# Design review: a minibinder against bacterial phytanoyl-CoA dioxygenase

The target is a bacterial phytanoyl-CoA dioxygenase.

Target sequence: MSGLSDVLKNEYTGKLLDLTGVRKPPFVPDLNTKHYRAPLVEAGGGYVQLKKYAGPEIPASEWESLEYTTYKSDPFTFFAPITSPTGKIEMIGAAEVGKEELECVPTPNAEKCPTIMAWLDSIGANYGRVQLLRMKPNTIREARWGLHQDNNNMKNPDSNGWIVRVWHEFTNDATSRLLVRSERFNKKTEYQIPLPAGQQAVVDSERLWHGGAHSGTHTRYALIASFESSPALNDWIQAQVPQFGIAQWPGSDERAQ

Starting binder sequence: MFDDDSYSFAEDVAEVLRATGDPDEPKFRRALRSGNFKEQMRLFRRFLRERGAEDLLDDFEDD

Computed backbone of the complex, before any changes:
């Protein structure tokens, strides 16, 4: 290798450290933006456990009978878009078609899940991309390898609220988890959010590294909805927080750990 | 990639291999496209081992 080639490779070692999360991202641009952030989500370090869903029963047909498809890049994970950037049954990023995350519109699936749609509307905050995940069993190792951050705020104007995601689990299988870490390469910051049937949660999925795990024998179904942070969303979260308040977890505020 | 608006670890690894000129980059991208998790991990482990950083994977292994 030439001396210049060696220098270029050494200069990219810092990118490897960023990938590992060893240098907790002090310069992640989205953490320094002017977007409104919901105080309760910030108090939870990007994760808020909510009460289980207590609304009208959602028929299983509303998640089982939807039209599922895949991202082109991942033909092994199935999603049913309830809203999408184009209004079609397709998995495509909003920014890929020049849109903000909040600019998604209903697909034909929305007509098949009226109770889910009523729940989404009842939150009283602006939402964008909404999708049902259909997931086969995996291992914790596979979920950790699949840890990722969203970039749903890539086209989010500074005057808007920060985009976070709401989870709503439909699986009646106690093995369903959403893994989160505040630092990519630090298992000590990991929490495996339990997702029994009806469990709701809010996750700042651009801030937190996250991945789905499910080791049971049943197909896992979960809804994932992108929401604009706003006083209205924060009020809804306040109404949904368990009586013991905001739970601390290993990757939350370091002073609270 | 789980969606087009996300930052996946596996895609970040592929880009690190490309940027450093690692000869395994084409093999890694083939493993990524085929969903071959074991091959992806094998190639990344080799990349880290060559740089004395293989123990970074301890945070991804079972207990």
């Amino acid at each position: 290798m030439s001396g210049l080639s060696d220098v270029l490779k050494n200069e990219y070692t810092g990118k490897l450290l960023d990938l590992t999360g060893v240098r907790k991202p002090p310069f992640v641009p989205d953490l320094n933006t002017k977007h409104y952030r919901a105080p309760l989500v910030e108090a939870g370090g990007g994760y808020v456990q909510l009460k289980k869903y207590a609304g009208p029963e959602i028929p299983a047909s509303e998640w089982e009978s939807l039209e599922y498809t895949t991202y082109k890049s991942d033909p092994f994970t199935f999603f049913a878009p309830i809203t999408s950037p184009t209004g079609k049954i397709e998995m495509i990023g909003a920014a890929e078609v020049g849109k903000e995350e909040l600019e998604c519109v209903p697909t034909p699936n929305a007509e098949k899940c009226p109770t889910i749609m009523a729940w989404l509307d009842s939150i009283g905050a602006n939402y964008g991309r909404v999708q049902l995940l259909r997931m086969k069993p995996n291992t914790i190792r596979e979920a950790r390898w699949g840890l990722h951050q969203d970039n749903n705020n890539m086209k989010n104007p500074d005057s808007n609220g920060w985009i976070v995601r709401v989870w709503h689990e439909f699986t009646n299988d106690a093995t369903s988890r959403l893994l989160v870490r505040s630092e990519r390469f630090n298992k000590k910051t990991e929490y495996q959010i339990p997702l029994p049937a009806g469990q709701q949660a809010v996750v700042d999925s651009e801030r937190l590294w996250h991945g789905g795990a499910h080791s049971g024998t049943h197909t896992r179904y979960a809804l994932i909805a992108s929401f604009e942070s706003s006083p209205a969303l924060n009020d809804w979260i306040q109404a949904q927080v368990p009586q013991f308040g905001i739970a601390q977890w290993p990757g939350s505020d370091e002073r609270a750990q | 990639m789980f969606d087009d608006d996300s930052y996946s670890f596996a895609e970040d690894v592929a880009e690190v291999l490309r940027a450093t000129g690692d000869p395994d980059e084409p093999k890694f991208r083939r493993a990524l496209r085929s969903g071959n998790f074991k091959e992806q991990m094998r190639l990344f482990r080799r990349f880290l081992r060559e740089r004395g950083a293989e123990d970074l994977l301890d945070d991804f292994e079972d207990d």

All structures and outcomes here are computed predictions, judged at the interface, and none is measured.

1. D3K/M41Y, made in the starting binder, is predicted to be strongly advantageous. In the binder's N-terminal loop, D3 lies against target Y71 and near the like charge of target D150, whereas K3 rests against target S73. In helix 3, M41 touches target W145, and Y41 keeps that contact while also reaching target R141. Relief of charge repulsion and a broader aromatic surface could both help, but the substitutions arrive together and the pose shifts, so neither can take the credit. Both carry forward in the new incumbent.

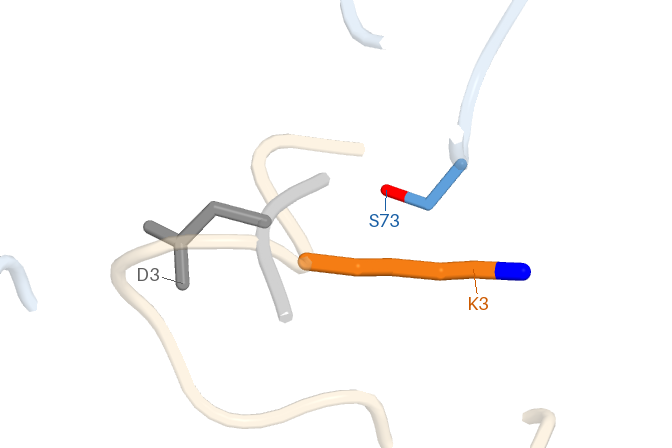
D3K beside target S73, with the old binder laid onto the new pose; the old side chain is gray, the new one orange and the target's residues blue. Each close-up shows one of several predicted models, with close polar atoms joined by dashes; only those that persist from model to model count as bonds in the text.

2. K3H is predicted to be damaging. Histidine meets target S73 just as lysine does, and the shifted pose even adds a backbone hydrogen bond between binder Y7 and target Q149. The contacts do not explain the decline, though lysine's full positive charge may suit this loop better than a mostly neutral ring. K3 stays.

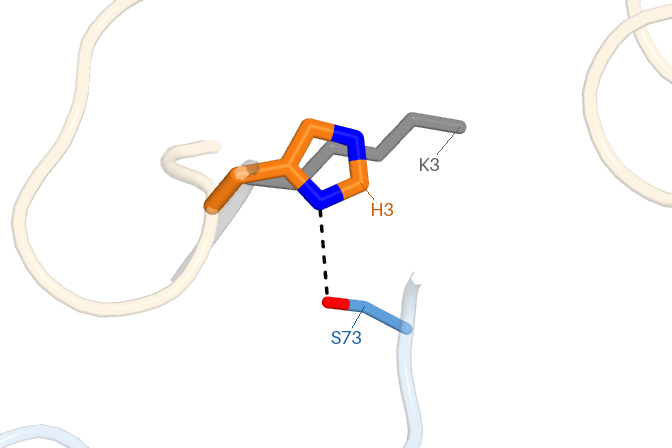
K3H beside target S73.

3. F37W, in helix 3, is predicted to be a damaging substitution. F37 sits against target R141, E142 and W145, and tryptophan keeps these partners while adding a hydrogen bond to E142. The binder moves, however: its Y7 leaves target W209 and its F60 loses a backbone hydrogen bond to target R144, although other contacts form. The larger ring may fit only by displacing the binder, at a cost the new bond does not repay. The incumbent stands.

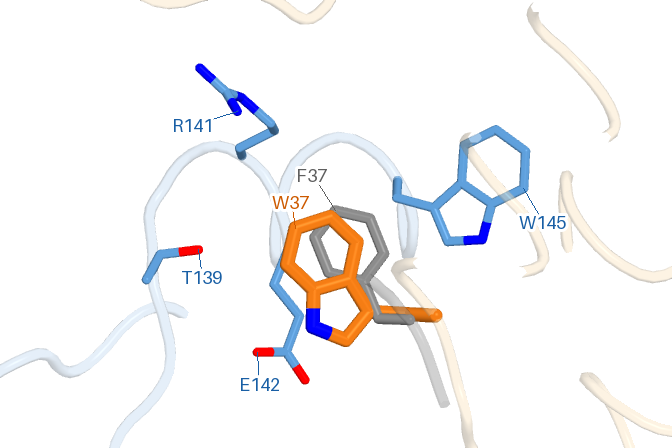
F37W among target T139, R141, E142 and W145.

4. For R33E/F37W, the predicted effect is damaging. Binder position 33, in helix 2, only grazes target F76 with either charge. W37 again bonds to target E142, but here it loses target W145, and the binder's Y7 and F60 give up the same contacts as in step 3. Since F37W alone does comparable harm, it is the likelier cause. Neither substitution is kept.

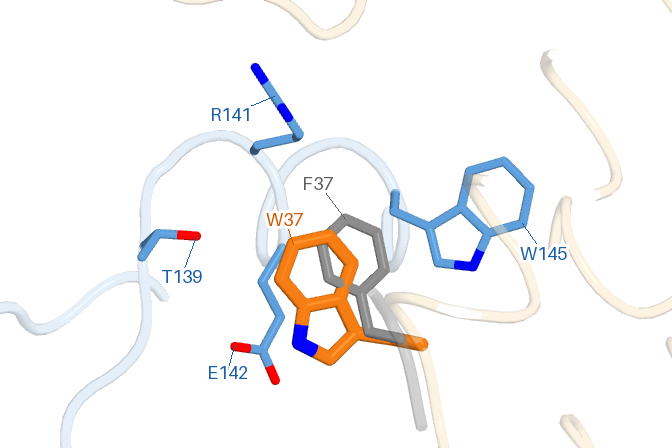
F37W with target T139, R141, E142 and W145 around it.

5. Y7F/F37L is predicted to be strongly damaging. In the binder's N-terminal loop, F7 trades target W209 for K24, F27 and N151 and forms a backbone hydrogen bond with target Q149. L37 retains target E142 but no longer reaches R141 or W145, and in the altered pose binder D62 loses its salt bridge to target R144. Leucine plausibly covers this patch less well than a flat aromatic ring, though its effect cannot be separated from that of Y7F. The incumbent is unchanged.

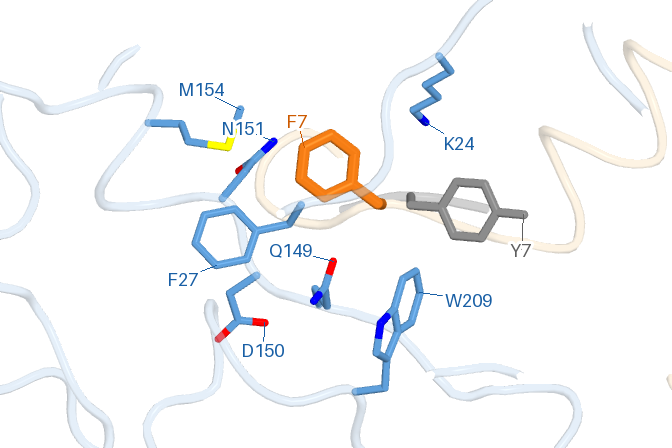
Y7F with target K24, F27, Q149, N151 and W209.

6. D5G/R51T is predicted to be advantageous. Binder D5 has a salt bridge to target R129 and a backbone hydrogen bond with target N151, while G5 merely brushes target S73. In helix 3, R51 lightly touches target L8 and K9, and T51 only K9. The contacts, mostly losses, do not account for the gain. Glycine may let the loop relax, or removing arginine may ease repulsion from target K9, but neither is tested alone. The pair joins D3K/M41Y in the incumbent.

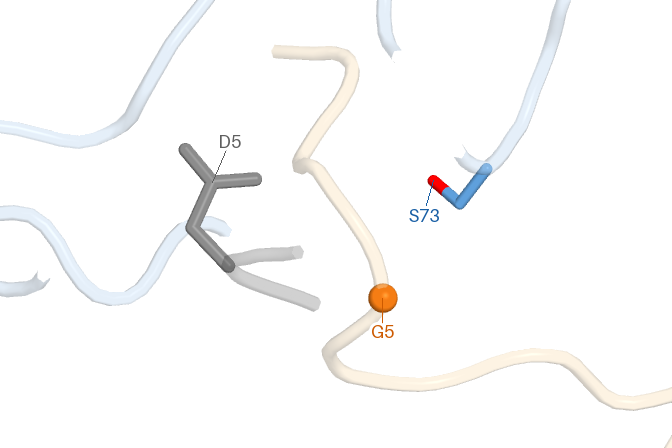
D5G near target S73, with the old binder laid onto the new pose.

7. F2V is predicted to be tolerated, leaving the design about level with the incumbent. Binder F2 nestles against target Y71, T77 and F79 and makes a backbone hydrogen bond to target H148. Valine gives all this up for glancing contact with target S73 and D74. This suggests that the tip of the loop contributes little, however well seated it looks. With no gain, F2 is retained.

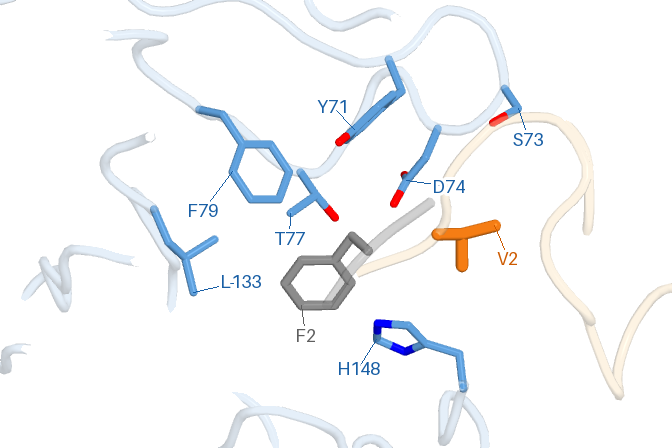
F2V with target Y71, S73, D74, T77, F79 and H148.

8. F37W, now alone on the updated incumbent, is predicted to be strongly damaging. Tryptophan gains its hydrogen bond to target E142 and stays against R141, but it loses the contact that phenylalanine has with W145. The pose shifts and binder Y7 comes away from target W209. As in step 3, the shape of the side chain seems to matter more than an added polar bond, and F37 stays.

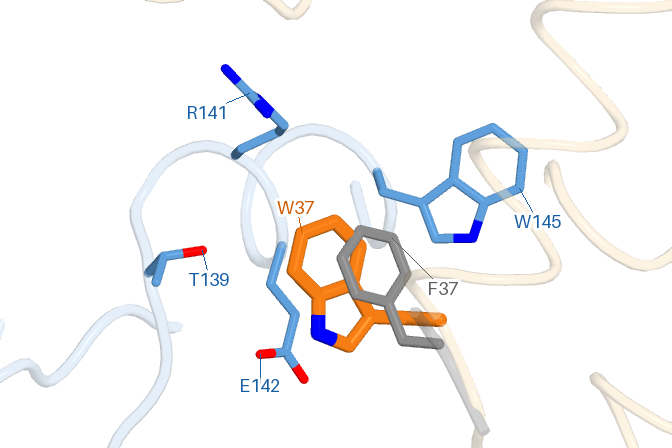
F37W beside target T139, R141, E142 and W145.

9. The prediction for F9I, in helix 1, is strongly damaging. Both side chains touch target W145 and F185, but the binder settles differently, with its N-terminal loop gaining contacts to target H148, Q149 and N151 and losing W209. The unchanged partners at position 9 leave the cause open. A reasonable inference is that branched isoleucine fits two aromatic neighbors less closely than a phenyl ring does. The incumbent keeps F9.

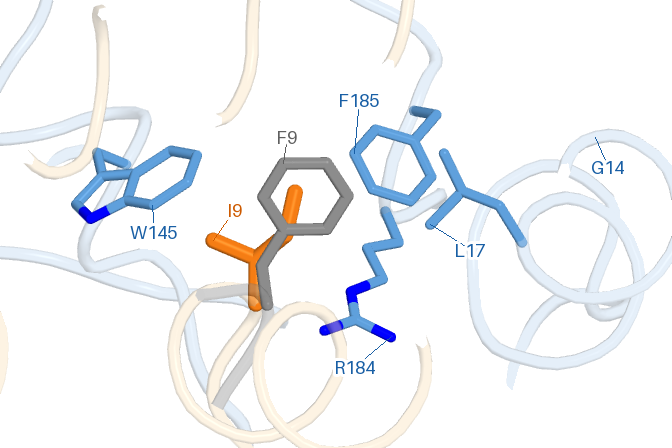
F9I with target G14, L17, W145, R184 and F185.

10. A10R is predicted to be severely damaging. Alanine in helix 1 lies against target W145, and arginine also touches it, in a shifted pose and with no new salt bridge. The site probably leaves room for little more than a methyl group, so a long, charged side chain would push the binder aside. The substitution is dropped.

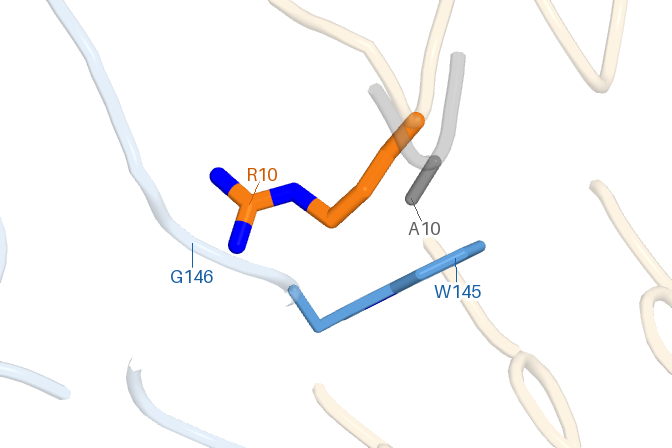
A10R beside target W145 and G146.

11. Combined as F9I/F37W, two earlier substitutions are predicted to be damaging. I9 keeps target W145 but exchanges F185 for R184, while W37 holds all of phenylalanine's partners and bonds to target E142. Each does more harm alone on this incumbent, so their effects do not simply add, perhaps because the pose adjusts to both at once. The pair is still set aside.

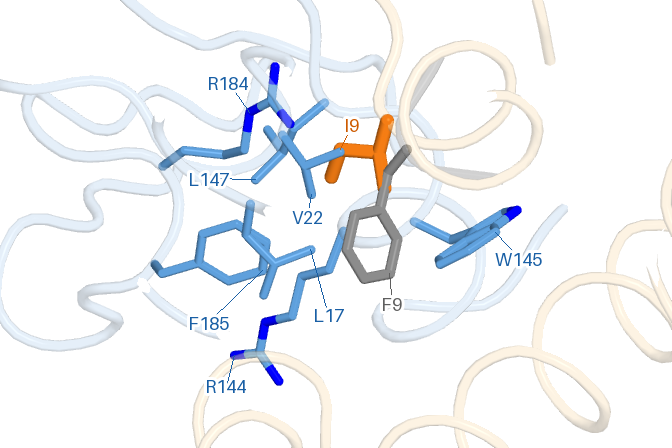
F9I with target L17, V22, R144, W145, L147, R184 and F185.

12. D4P/F37W is predicted to be strongly damaging. Binder D4 lies against target Y71 and close to the like charge of target E96, whereas P4 only skims target N151. W37 bonds to target E142 and loses W145 as the binder moves. Any relief from removing the loop's acidic side chain fails to rescue the design, and step 8 shows that F37W could account for a decline this large. The incumbent remains.

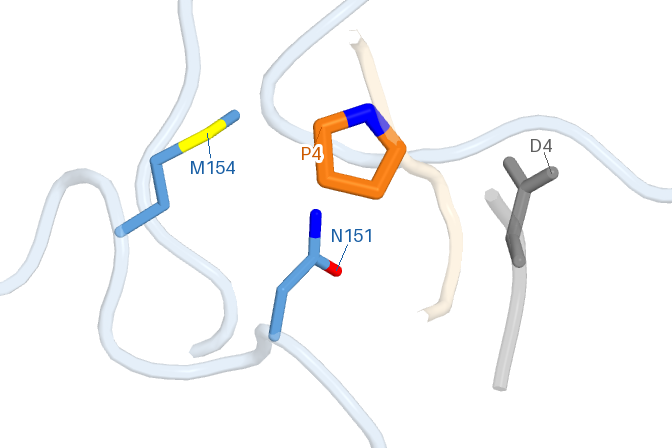
D4P near target N151 and M154, with the old binder laid onto the new pose.

13. With F2V/F37W, the predicted effect is strongly damaging. V2 again abandons target Y71, T77, F79 and H148, and W37 adds its bond to target E142 in a shifted pose. On this incumbent F2V alone is tolerated and F37W alone is not, which points to tryptophan. W37 still touches target W145 here, so losing that contact cannot be the whole reason it fares poorly. Neither substitution carries forward.

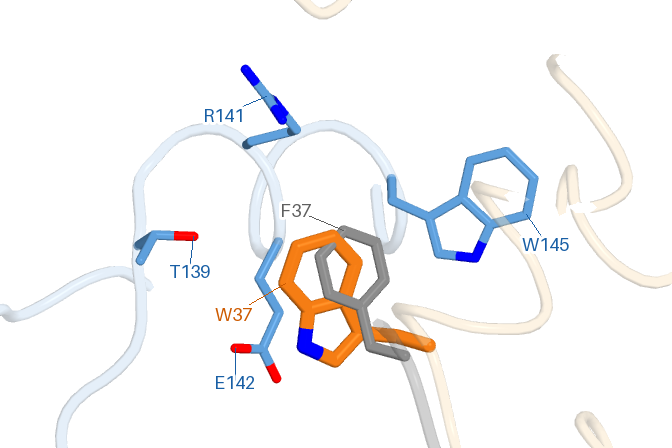
F37W amid target T139, R141, E142 and W145.

14. D59A, in helix 4, is predicted to be advantageous. Alanine preserves both the contact with target F185 and the hydrogen bond to target R181, which uses the binder's backbone and needs no carboxylate. In the adjusted pose, binder F60 also reaches target F185. Binder E61 trades its salt bridge with target R141 for simple contact, and binder Y7 leaves target W209, so that pairing appears dispensable. A small nonpolar group probably suits the ring of target F185 better than a charge does. D59A enters the incumbent.

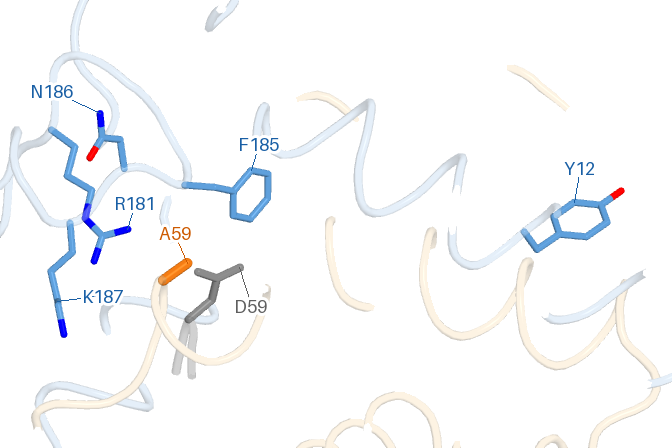
D59A with target Y12, R181, F185, N186 and K187.

15. S34D/F37W is predicted to be strongly damaging. Binder position 34, in helix 2, has only marginal contact with target F76 before and after. W37 keeps target R141, E142 and W145 and adds the usual hydrogen bond, while binder E61 loses touch with target R141. These small changes do not explain so large a decline. Earlier steps implicate tryptophan, although S34D may contribute, and both are discarded.

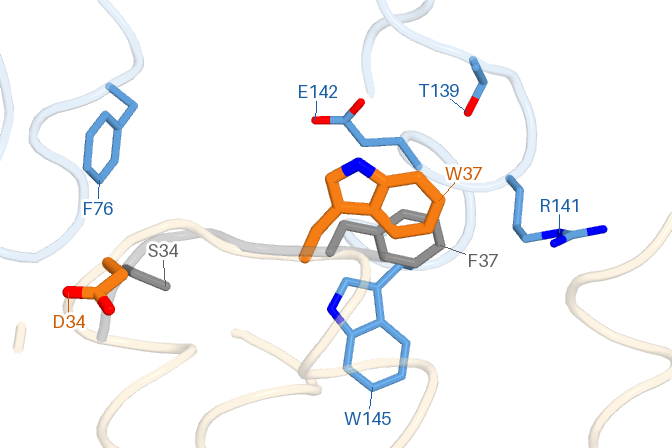
S34D/F37W with target F76, T139, R141, E142 and W145.

16. F9I/D58E is predicted to be a damaging pair. In this incumbent, binder F9 touches target L16 as well as W145 and F185, and isoleucine loses L16. In helix 4, either acidic residue at binder position 58 scarcely reaches target K187. Given step 9, loss of the aromatic ring is the more probable cause. The incumbent holds.

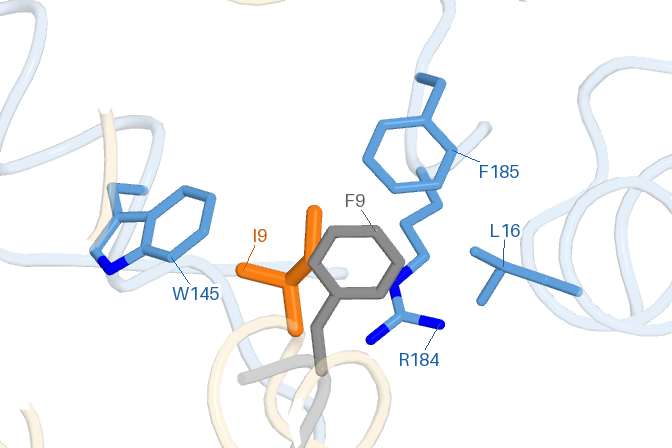
F9I with target L16, W145, R184 and F185.

The best design is the incumbent from step 14, carrying D3K/D5G/M41Y/R51T/D59A. Together these substitutions are predicted to be strongly advantageous over the start, and the interface is modelled with confidence.

Final binder sequence: MFKDGSYSFAEDVAEVLRATGDPDEPKFRRALRSGNFKEQYRLFRRFLRETGAEDLLDAFEDD

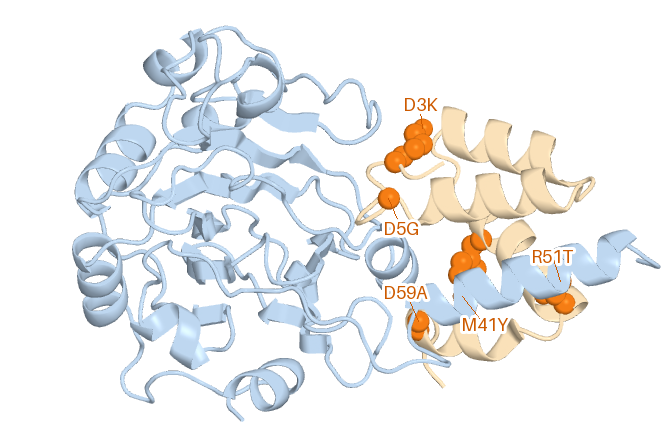
The whole final complex, with the target pale blue, the binder pale orange and the side chains that differ from the start as orange spheres.

The predictions favor a binder that closely surrounds target W145. Binder F9, A10, F28, F37, Y41, F44 and F60 all touch it, and Q40 adds a hydrogen bond. Among the residues tried, phenylalanine is preferred at positions 9 and 37 and small alanine at 10. Tyrosine at 41 also reaches target R141, though it is supported only in combination with D3K.

On one flank, binder V16, A19, T20, F47, T51, A53 and L56 cover the target helix bearing K9, Y12, T13, L16 and T20, and binder D22 and E50 form salt bridges with target K9. Most of these positions are untested. On the other, binder A59 and F60 meet target F185 and binder D62 pairs with target R144, with alanine favored over aspartate at 59. In the binder's N-terminal loop, lysine is preferred to histidine at 3, but extra contacts are a poor guide to the outcome.

The predictions argue against a long, charged residue at binder position 10, isoleucine at 9 and, less certainly, leucine at 37. Most consistently they disfavor tryptophan at 37: it always gains a hydrogen bond to target E142, yet every design carrying it falls behind the incumbent with phenylalanine.